The starting design was a nanobody modelled against a probable phosphoglycerate mutase from Paracoccaceae, and it leaned on the target with its CDR loops and part of its framework. All structures and outcomes here were computed rather than measured, with each effect judged by comparing how predicted interfaces were rated.

Target sequence: MAFEHPFYFLRHGRTEWNAKGVTQGQLDVKLDAVGYAQAMRAAEVMRDQPVSHIVASPLARARETAEILADAKGLKVILDDGLKECHLGEHQGKPHGPWLMEYWRGAYAPPGGETFAEFAARAWEAMKRAVARGPNTLIVAHGGLWLAAQTRVKVDPPLRRVPNALPLRVMPAADVWRHRALDKQRAAELLDDAGAPPV

Starting nanobody: QVQLVQSGGGLVQAGGSLRLSCAASVRISDFYIMGWYRQAPGKQRELVADIFKWGNTYYADSGKGRFTISRDNAKNTVYLQMNRLKPEDTAVYYCHAPKFVGGGDSAWGQGTQVTVSS

Computed backbone of the complex, before any changes:
Amino acid sequence: MAFEHPFYFLRHGRTEWNAKGVTQGQLDVKLDAVGYAQAMRAAEVMRDQPVSHIVASPLARARETAEILADAKGLKVILDDGLKECHLGEHQGKPHGPWLMEYWRGAYAPPGGETFAEFAARAWEAMKRAVARGPNTLIVAHGGLWLAAQTRVKVDPPLRRVPNALPLRVMPAADVWRHRALDKQRAAELLDDAGAPPV
Amino acid sequence: QVQLVQSGGGLVQAGGSLRLSCAASVRISDFYIMGWYRQAPGKQRELVADIFKWGNTYYADSGKGRFTISRDNAKNTVYLQMNRLKPEDTAVYYCHAPKFVGGGDSAWGQGTQVTVSS
Repeated sequence: MAFEHPFYFLRHGRTEWNAKGVTQGQLDVKLDAVGYAQAMRAAEVMRDQPVSHIVASPLARARETAEILADAKGLKVILDDGLKECHLGEHQGKPHGPWLMEYWRGAYAPPGGETFAEFAARAWEAMKRAVARGPNTLIVAHGGLWLAAQTRVKVDPPLRRVPNALPLRVMPAADVWRHRALDKQRAAELLDDAGAPPV
Repeated sequence: QVQLVQSGGGLVQAGGSLRLSCAASVRISDFYIMGWYRQAPGKQRELVADIFKWGNTYYADSGKGRFTISRDNAKNTVYLQMNRLKPEDTAVYYCHAPKFVGGGDSAWGQGTQVTVSS
């Protein structure tokens, strides 16, 4: 199928806008203090993982998270614009709303933003490029990309939303991505999102 | 272009059942999600049920336990079975297929009136 290598997926650490429920999209919001602490913990959790490459979204919150892991591993961060979060147009900088669930269903696109289909296509190609570099690539990006991947693969166990800065090991096989949390103390966070989306 | 043609619906007494159908002009197995929405007069359109490419389903609280979404890939059709209908279920029902990689634009069915008499 599309992905030939196991890889790691890491959503960026928390930002103030995550904490406040404000739509970020491609606005260049930085990590908050909790986000930095989360990224430092992720680096410790991944200390003994054989990461070969780190490929990240250029948006500050993802790049900063990636740089913390890269420093711990003595690696460089490779930037790929295709790993950016979805562009949410006029809703960026405003509180989350009911429109967001319609976006993830492909039923609505904010003016000035990407449709979910457009976002999903570019995100898929960027993740594929990243993983094609070889086994054990670490992708540092956003929650939207995990959703976008599910247009093409089943994630097992079900997991719609990834927590901030919780490293996942991902093992593709055909059109299924098996995954697990690498941080045992945080594994229960995946159970909070188990099953179908909260719609 | 993707076309969704709906059938079914009509007038039914409370407690009755209806099955809505939505036939697609392309293979429905190519959409990662298809769904049913409804819109009552003076209200916003709301999600009723989704069916994902991978077989899992999702139901809004208003129809959970009474409504079943299903699909038949051979007939290229998605269904909404509605049981134990209530007057509050009266609405125009729409099927929806979002834009998907390799597919055309997002498509909506033409709408099917469901009227539940008390």

Numbering ran sequentially along each chain, without an antibody scheme. The binder's Ile33, Leu47, Asp50 and Pro98 gathered around target Arg105, with Asp50 forming a salt bridge. Binder Tyr32 rested against target Phe116 and Thr151, while binder Trp54 covered target Arg152 through Lys154 and Asp175. This design was the first reference, meaning the best so far, from which each variant was made and against which it was judged.

## Variant 1: position 50

The CDR2 edit p.Asp50Tyr ranked far lower than the reference. Aspartate had paired its negative charge with target Arg105, and a bulky, neutral tyrosine could not make that bridge. This may have contributed, although the variant had no reliable pose to inspect.

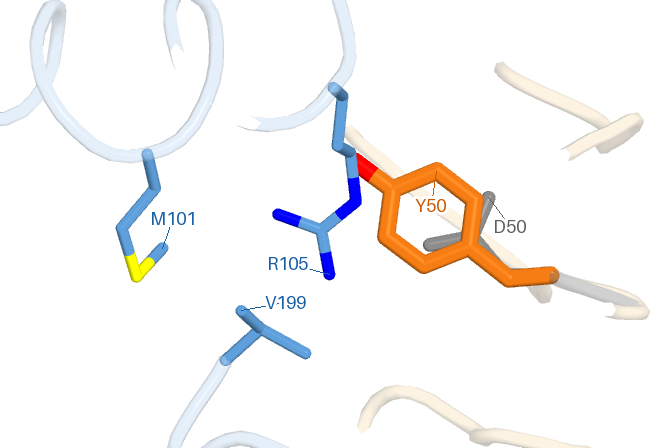
The edit p.Asp50Tyr is laid onto the earlier pose, with the old side chain gray, the new one orange, and target Met101, Arg105 and Val199 blue. The close-ups each come from a single predicted structure, whose polar contacts are dashed; the text goes by what most predictions agree on, which may be fewer bonds.

## Variant 2: position 99

In CDR3, p.Lys99Pro outperformed the reference in silico and was carried forward. Lysine had only grazed target Ala117, and proline grazed target Gly106 as well. Elsewhere, binder Arg45 gained a salt bridge to target Glu102 as binder Tyr37 lost its hydrogen bond there, and binder Trp108 met target Ala107. Proline restricts the backbone, so the benefit may have come from loop shape.

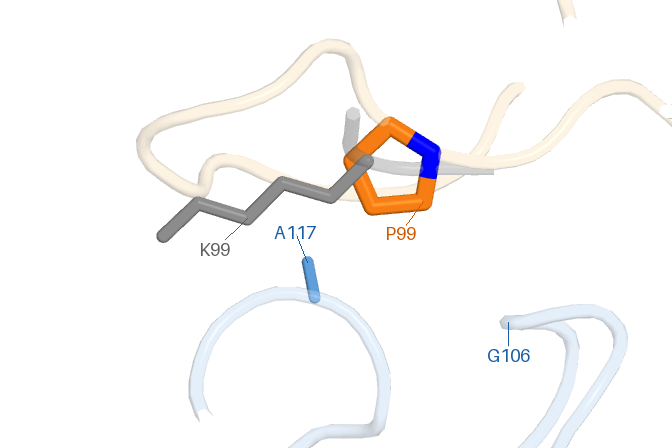
The edit p.Lys99Pro appears beside target Gly106 and Ala117.

## Variant 3: position 52

The predicted effect of p.Phe52Met was positive, making this the new reference. Phenylalanine had leaned on target Arg160, whereas methionine also reached target Trp104 and Gln150. Nearby in CDR2, binder Trp54 gained hydrogen bonds to the target backbone at Gln150 and Val153. A flexible hydrophobic chain perhaps fitted this space better than a rigid ring.

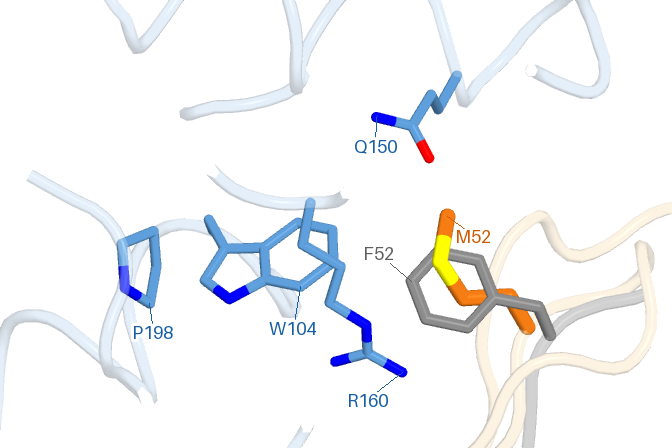
The edit p.Phe52Met is shown with target Trp104, Gln150 and Arg160.

## Variant 4: position 32

The CDR1 edit p.Tyr32Leu was predicted to diminish binding and was dropped. Leucine kept the contacts with target Phe116 and Thr151 and added Gln150, but lost tyrosine's hydrogen bond to the backbone of target Trp104. Either that bond or the broad aromatic face could have been the missing ingredient.

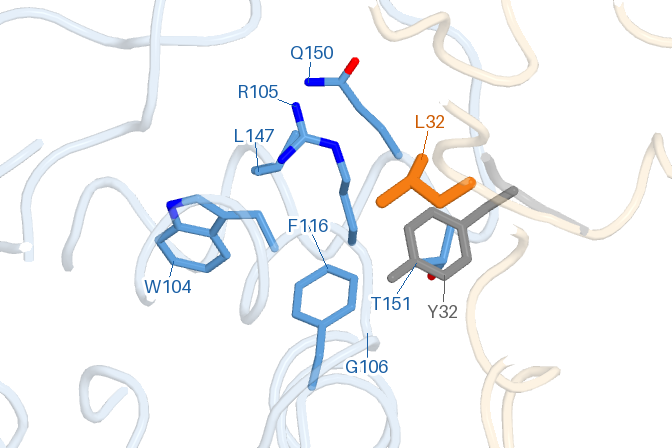
Target Trp104, Phe116, Gln150 and Thr151 are drawn around p.Tyr32Leu.

## Variant 5: position 56

With p.Asn56His, the design ranked about level with the reference, which stayed in place. Asparagine in CDR2 had only brushed target Pro158 and Arg160, while histidine settled against both and hydrogen-bonded to the arginine. Binder Trp54 lost contact with target Arg152, possibly offsetting the gain.

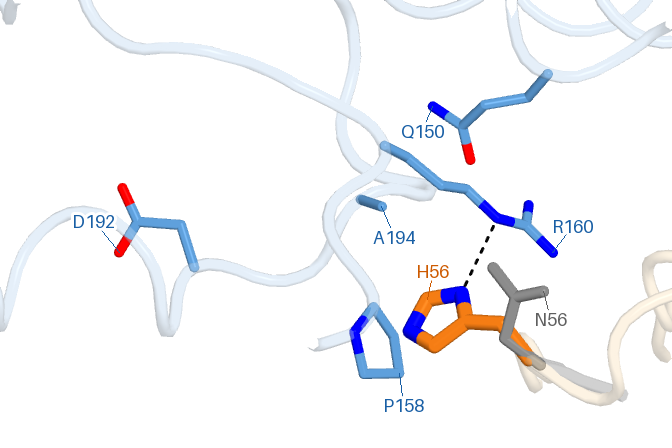
The edit p.Asn56His is seen near target Pro158, Arg160 and Asp192.

## Variant 6: positions 50 and 101

The pair p.Asp50Trp + p.Val101Leu underperformed badly in silico, and its placement was uncertain. In the reference, binder Asp50 by now bridged both target Arg105 and Arg160, whereas Val101 in CDR3 scarcely met the target. Losing the charge was the likelier cause, but the edits were not separated.

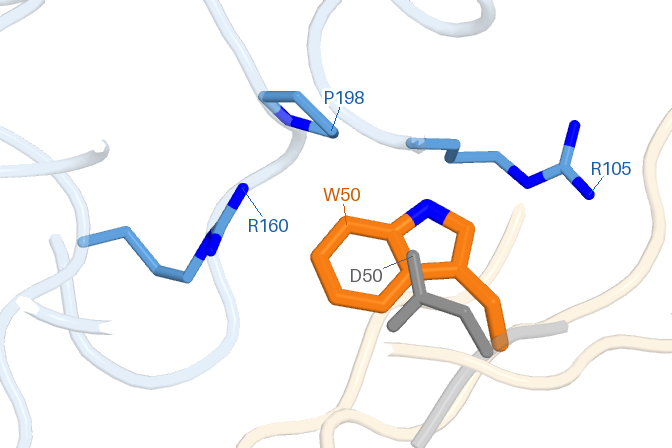
The edit p.Asp50Trp appears with target Arg105, Arg160 and Pro198.

## Variant 7: position 98

For p.Pro98Leu, the predicted effect was strongly negative. This CDR3 proline had made only light contact with target Arg105 and Gly106, yet no dependable pose emerged with leucine. The contacts explained little; the proline ring may have held the loop in a useful shape.

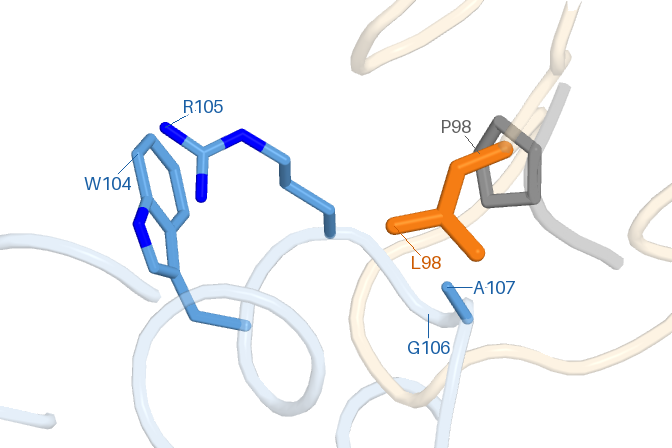
The edit p.Pro98Leu is overlaid on the earlier pose, near target Arg105 and Gly106.

## Variant 8: positions 58 and 101

Combining p.Tyr58Ile + p.Val101Ile gave a design that ranked much lower. Tyrosine in CDR2 had lain against target Ala194 and Gly195, while isoleucine contacted target Arg160 instead. Binder position 101 stayed at the margin of the interface. A flat ring plausibly suited those small target residues, though neither edit was tested alone.

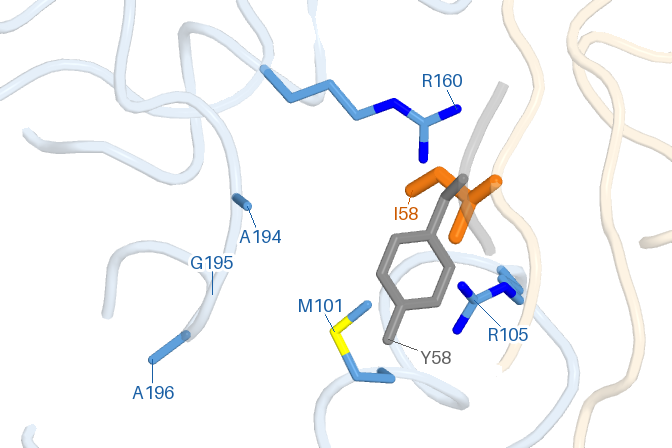
Target Arg160, Ala194 and Gly195 are shown around p.Tyr58Ile.

## Variant 9: positions 33 and 56

The edits p.Ile33Trp + p.Asn56Gly were predicted to diminish binding sharply, and left no trustworthy pose. Binder Ile33 had rested on target Arg105, where tryptophan may have been too large. Glycine could also have loosened CDR2 beside target Pro158 and Arg160, so the cause remained open.

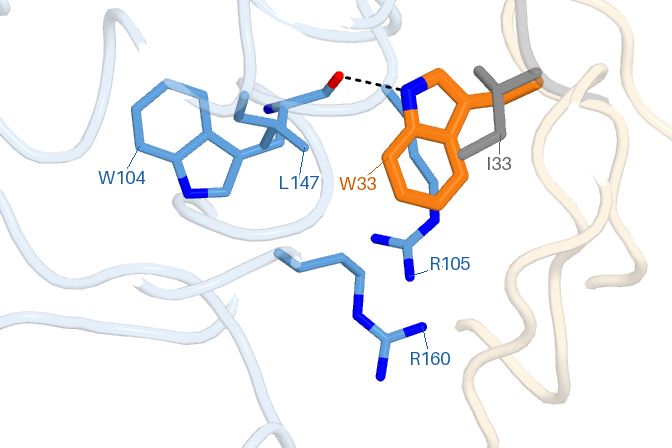
The edit p.Ile33Trp is drawn with target Trp104, Arg105 and Arg160.

## Variant 10: position 32

The edit p.Tyr32Met ranked far lower than the reference, and the binder could not be placed with confidence. Methionine offered neither tyrosine's ring for target Phe116 and Thr151 nor its hydrogen-bonding hydroxyl. Together with the leucine result, this suggested that hydrophobicity alone was insufficient here.

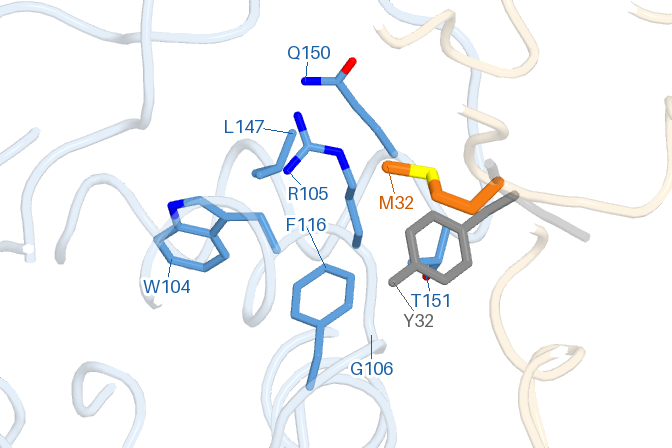
The edit p.Tyr32Met appears near target Trp104, Phe116 and Thr151.

## Variant 11: positions 32, 53 and 56

Together, p.Tyr32Trp + p.Lys53His + p.Asn56His ranked higher, and all were kept. Binder Trp32 lay against target Phe116 and Thr151 without the hydrogen bond to Trp104, hinting that an aromatic ring mattered more than that bond. Binder position 53 traded a faint contact with target Thr151 for one with Gln150.

Binder His56 engaged target Pro158, Arg160 and Asp192, hydrogen-bonding to the arginine and to the aspartate's backbone. Since that edit had been neutral alone, the gain seemed to need at least one of its companions.

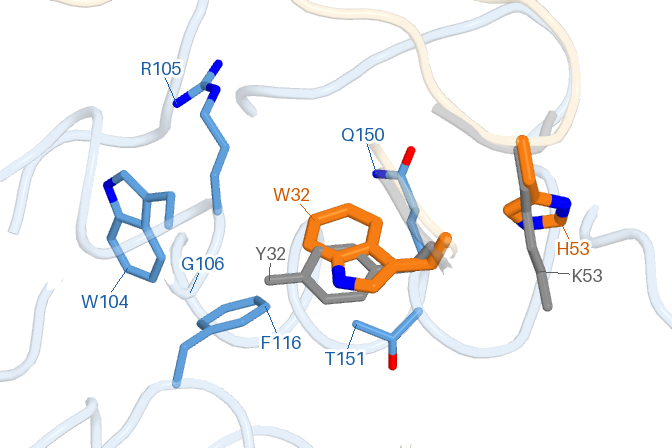
The edits p.Tyr32Trp + p.Lys53His are shown with target Trp104, Phe116, Gln150 and Thr151.

## Variant 12: positions 105 and 106

The CDR3 pair p.Asp105Thr + p.Ser106Gly was predicted to boost binding and joined the reference. The binder's aspartate had lacked any lasting contact, but threonine nestled against target Ala107, Tyr108 and Ala109. The new glycine merely skimmed the target's own Gly106. An uncharged side chain may have suited this largely nonpolar loop, with glycine perhaps easing its approach, but the credit could not be divided.

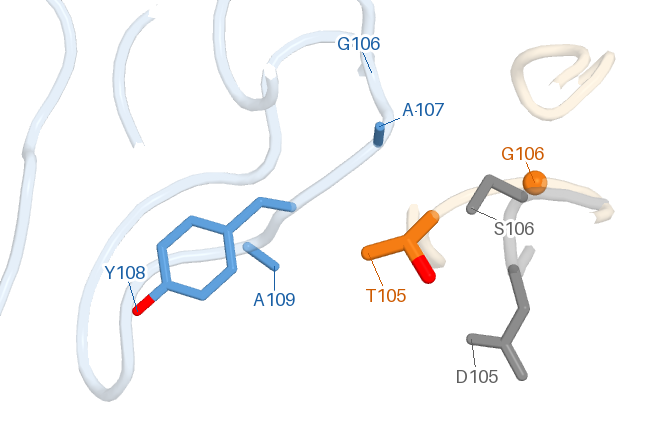
The edits p.Asp105Thr + p.Ser106Gly appear by target Gly106 through Ala109, with the old binder laid onto the new pose.

## Variant 13: position 50

The edit p.Asp50Glu underperformed severely in silico, yielding no credible pose. Glutamate kept the negative charge but was longer by a methylene group. The salt bridges to target Arg105 and Arg160 therefore seemed to depend on reach and geometry as well as charge, which also fitted the tyrosine and tryptophan results.

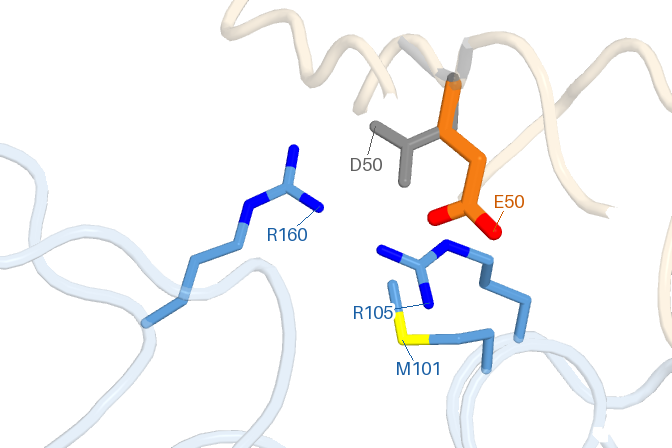
The edit p.Asp50Glu is placed on the earlier pose, beside target Met101, Arg105 and Arg160.

## Variant 14: position 98

With p.Pro98Glu, the predicted effect was large and negative, and the pose was unresolved. The proline had only a glancing contact with target Arg105. Both a hydrophobic and a charged replacement had now fared poorly, strengthening the inference that proline's role was structural.

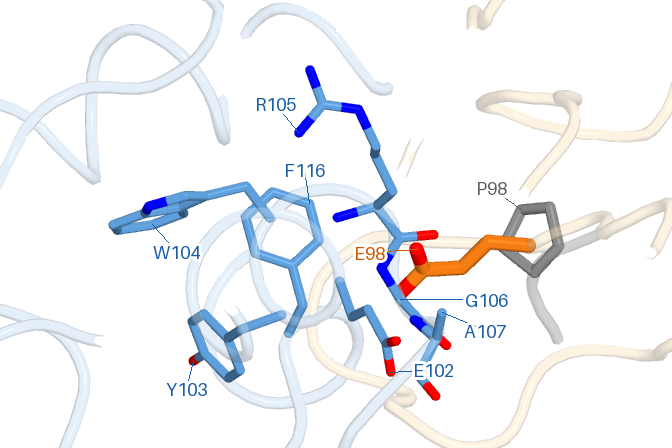
The edit p.Pro98Glu is superimposed on the earlier pose, near target Trp104, Arg105 and Gly106.

## Variant 15: positions 33, 102 and 104

The set p.Ile33Tyr + p.Gly102Asn + p.Gly104Ala ranked far lower, with no reliable placement. Once more, an aromatic residue had replaced the isoleucine beside target Arg105, suggesting crowding. However, the CDR3 glycines, which lightly met target Ala117 and Thr115, may have allowed backbone shapes that their replacements resisted.

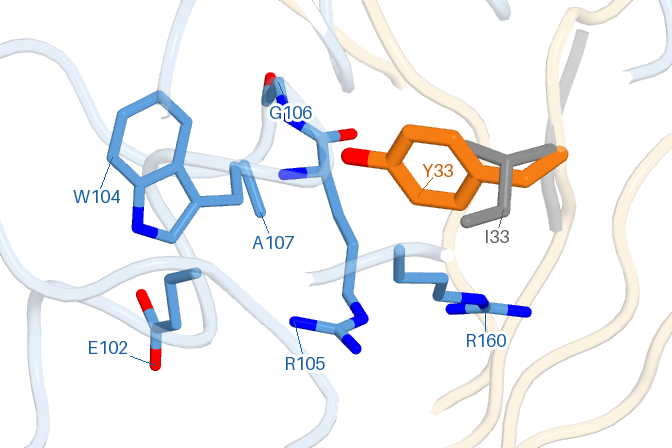
The edit p.Ile33Tyr is laid over the earlier pose, with target Trp104, Arg105 and Arg160.

## Variant 16: positions 53 and 58

Binding was predicted to diminish greatly with p.His53Asn + p.Tyr58Asp. Binder Asn53 had no stable contact where histidine had brushed target Gln150 and Thr151. Binder Asp58 formed salt bridges to target Arg105 and Arg160, but gave up tyrosine's contacts with target Met101, Ala194 and Gly195. Those arginines already had a partner in binder Asp50, so another acid may have been poor compensation for the ring.

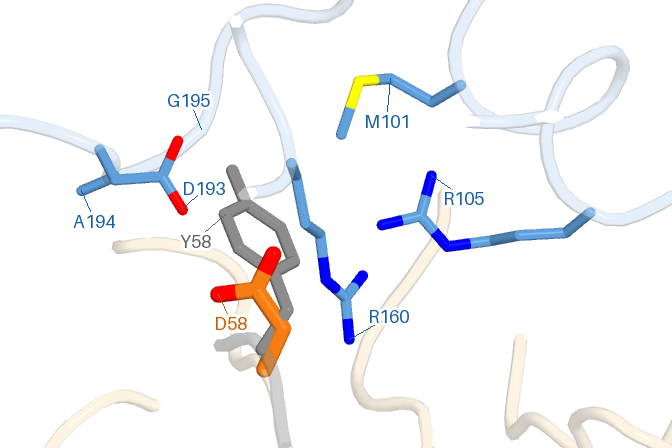
Target Met101, Arg105, Arg160, Ala194 and Gly195 are drawn around p.Tyr58Asp.

## Variant 17: positions 53 and 101

The pair p.His53Arg + p.Val101Ser outperformed the reference in silico and was retained. The longer arginine replaced histidine's light contacts with a hydrogen bond to the backbone of target Thr151. Serine grazed target Ala117, where valine had lacked a steady partner, and neighbouring binder Gly102 gained a backbone hydrogen bond to target Thr115. Either edit could have supplied the benefit, which came despite binder His56 losing its backbone hydrogen bond to target Arg160.

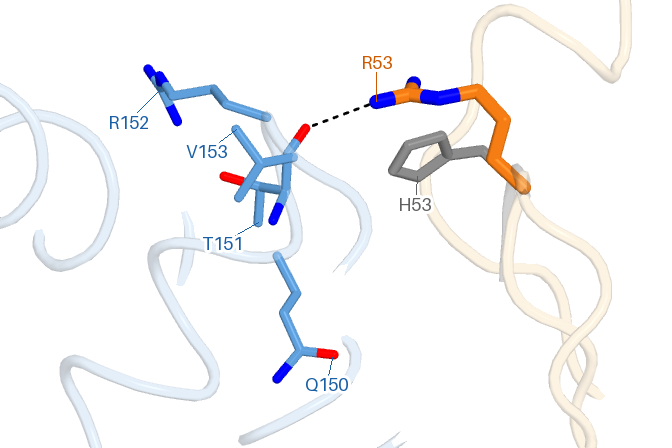
The edit p.His53Arg appears with target Gln150, Thr151, Arg152 and Val153.

## The resulting design

That last variant was the best overall, ranking far higher than the start, with a confidently predicted interface. It carried p.Tyr32Trp + p.Phe52Met + p.Lys53Arg + p.Asn56His + p.Lys99Pro + p.Val101Ser + p.Asp105Thr + p.Ser106Gly.

Final nanobody: QVQLVQSGGGLVQAGGSLRLSCAASVRISDFWIMGWYRQAPGKQRELVADIMRWGHTYYADSGKGRFTISRDNAKNTVYLQMNRLKPEDTAVYYCHAPPFSGGGTGAWGQGTQVTVSS

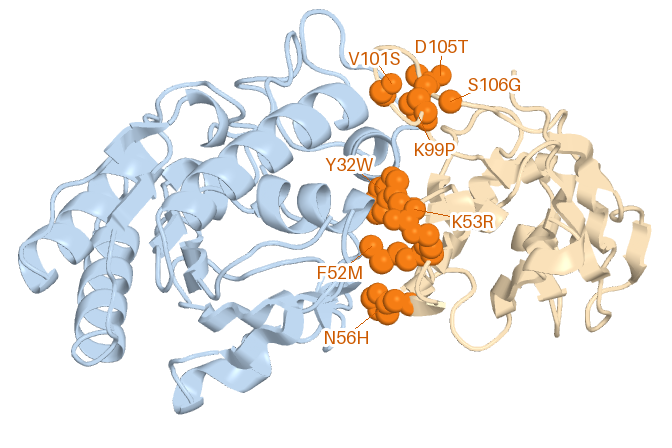
The whole final complex shows the target in pale blue, the binder in pale orange, and side chains that differ from the start as orange spheres.

## What the predictions favored

At the centre, the predictions favored a short acid, binder Asp50, facing target Arg105 and Arg160, with binder Ile33, a flexible Met52 and a hydrogen-bonding His56 around those arginines. They favored aromatic rings on the flanks: binder position 32 against target Phe116 and Thr151, and binder Tyr58 over target Met101, Ala194 and Gly195. Binder Trp54 by target Lys154 and binder Arg45 by target Glu102 also carried the interface, though neither was varied.

In the binder's CDR3, prolines at 98 and 99 were preferred, probably for shape. Binder Thr105 against target Ala107 through Ala109, and binder Arg53 reaching target Thr151, had support only from combined edits. The predictions argued against enlarging binder Asp50, even with its charge intact, replacing Pro98, or removing the ring at 32. Less directly, they also disfavored aromatic bulk at binder position 33 and smaller side chains at 58.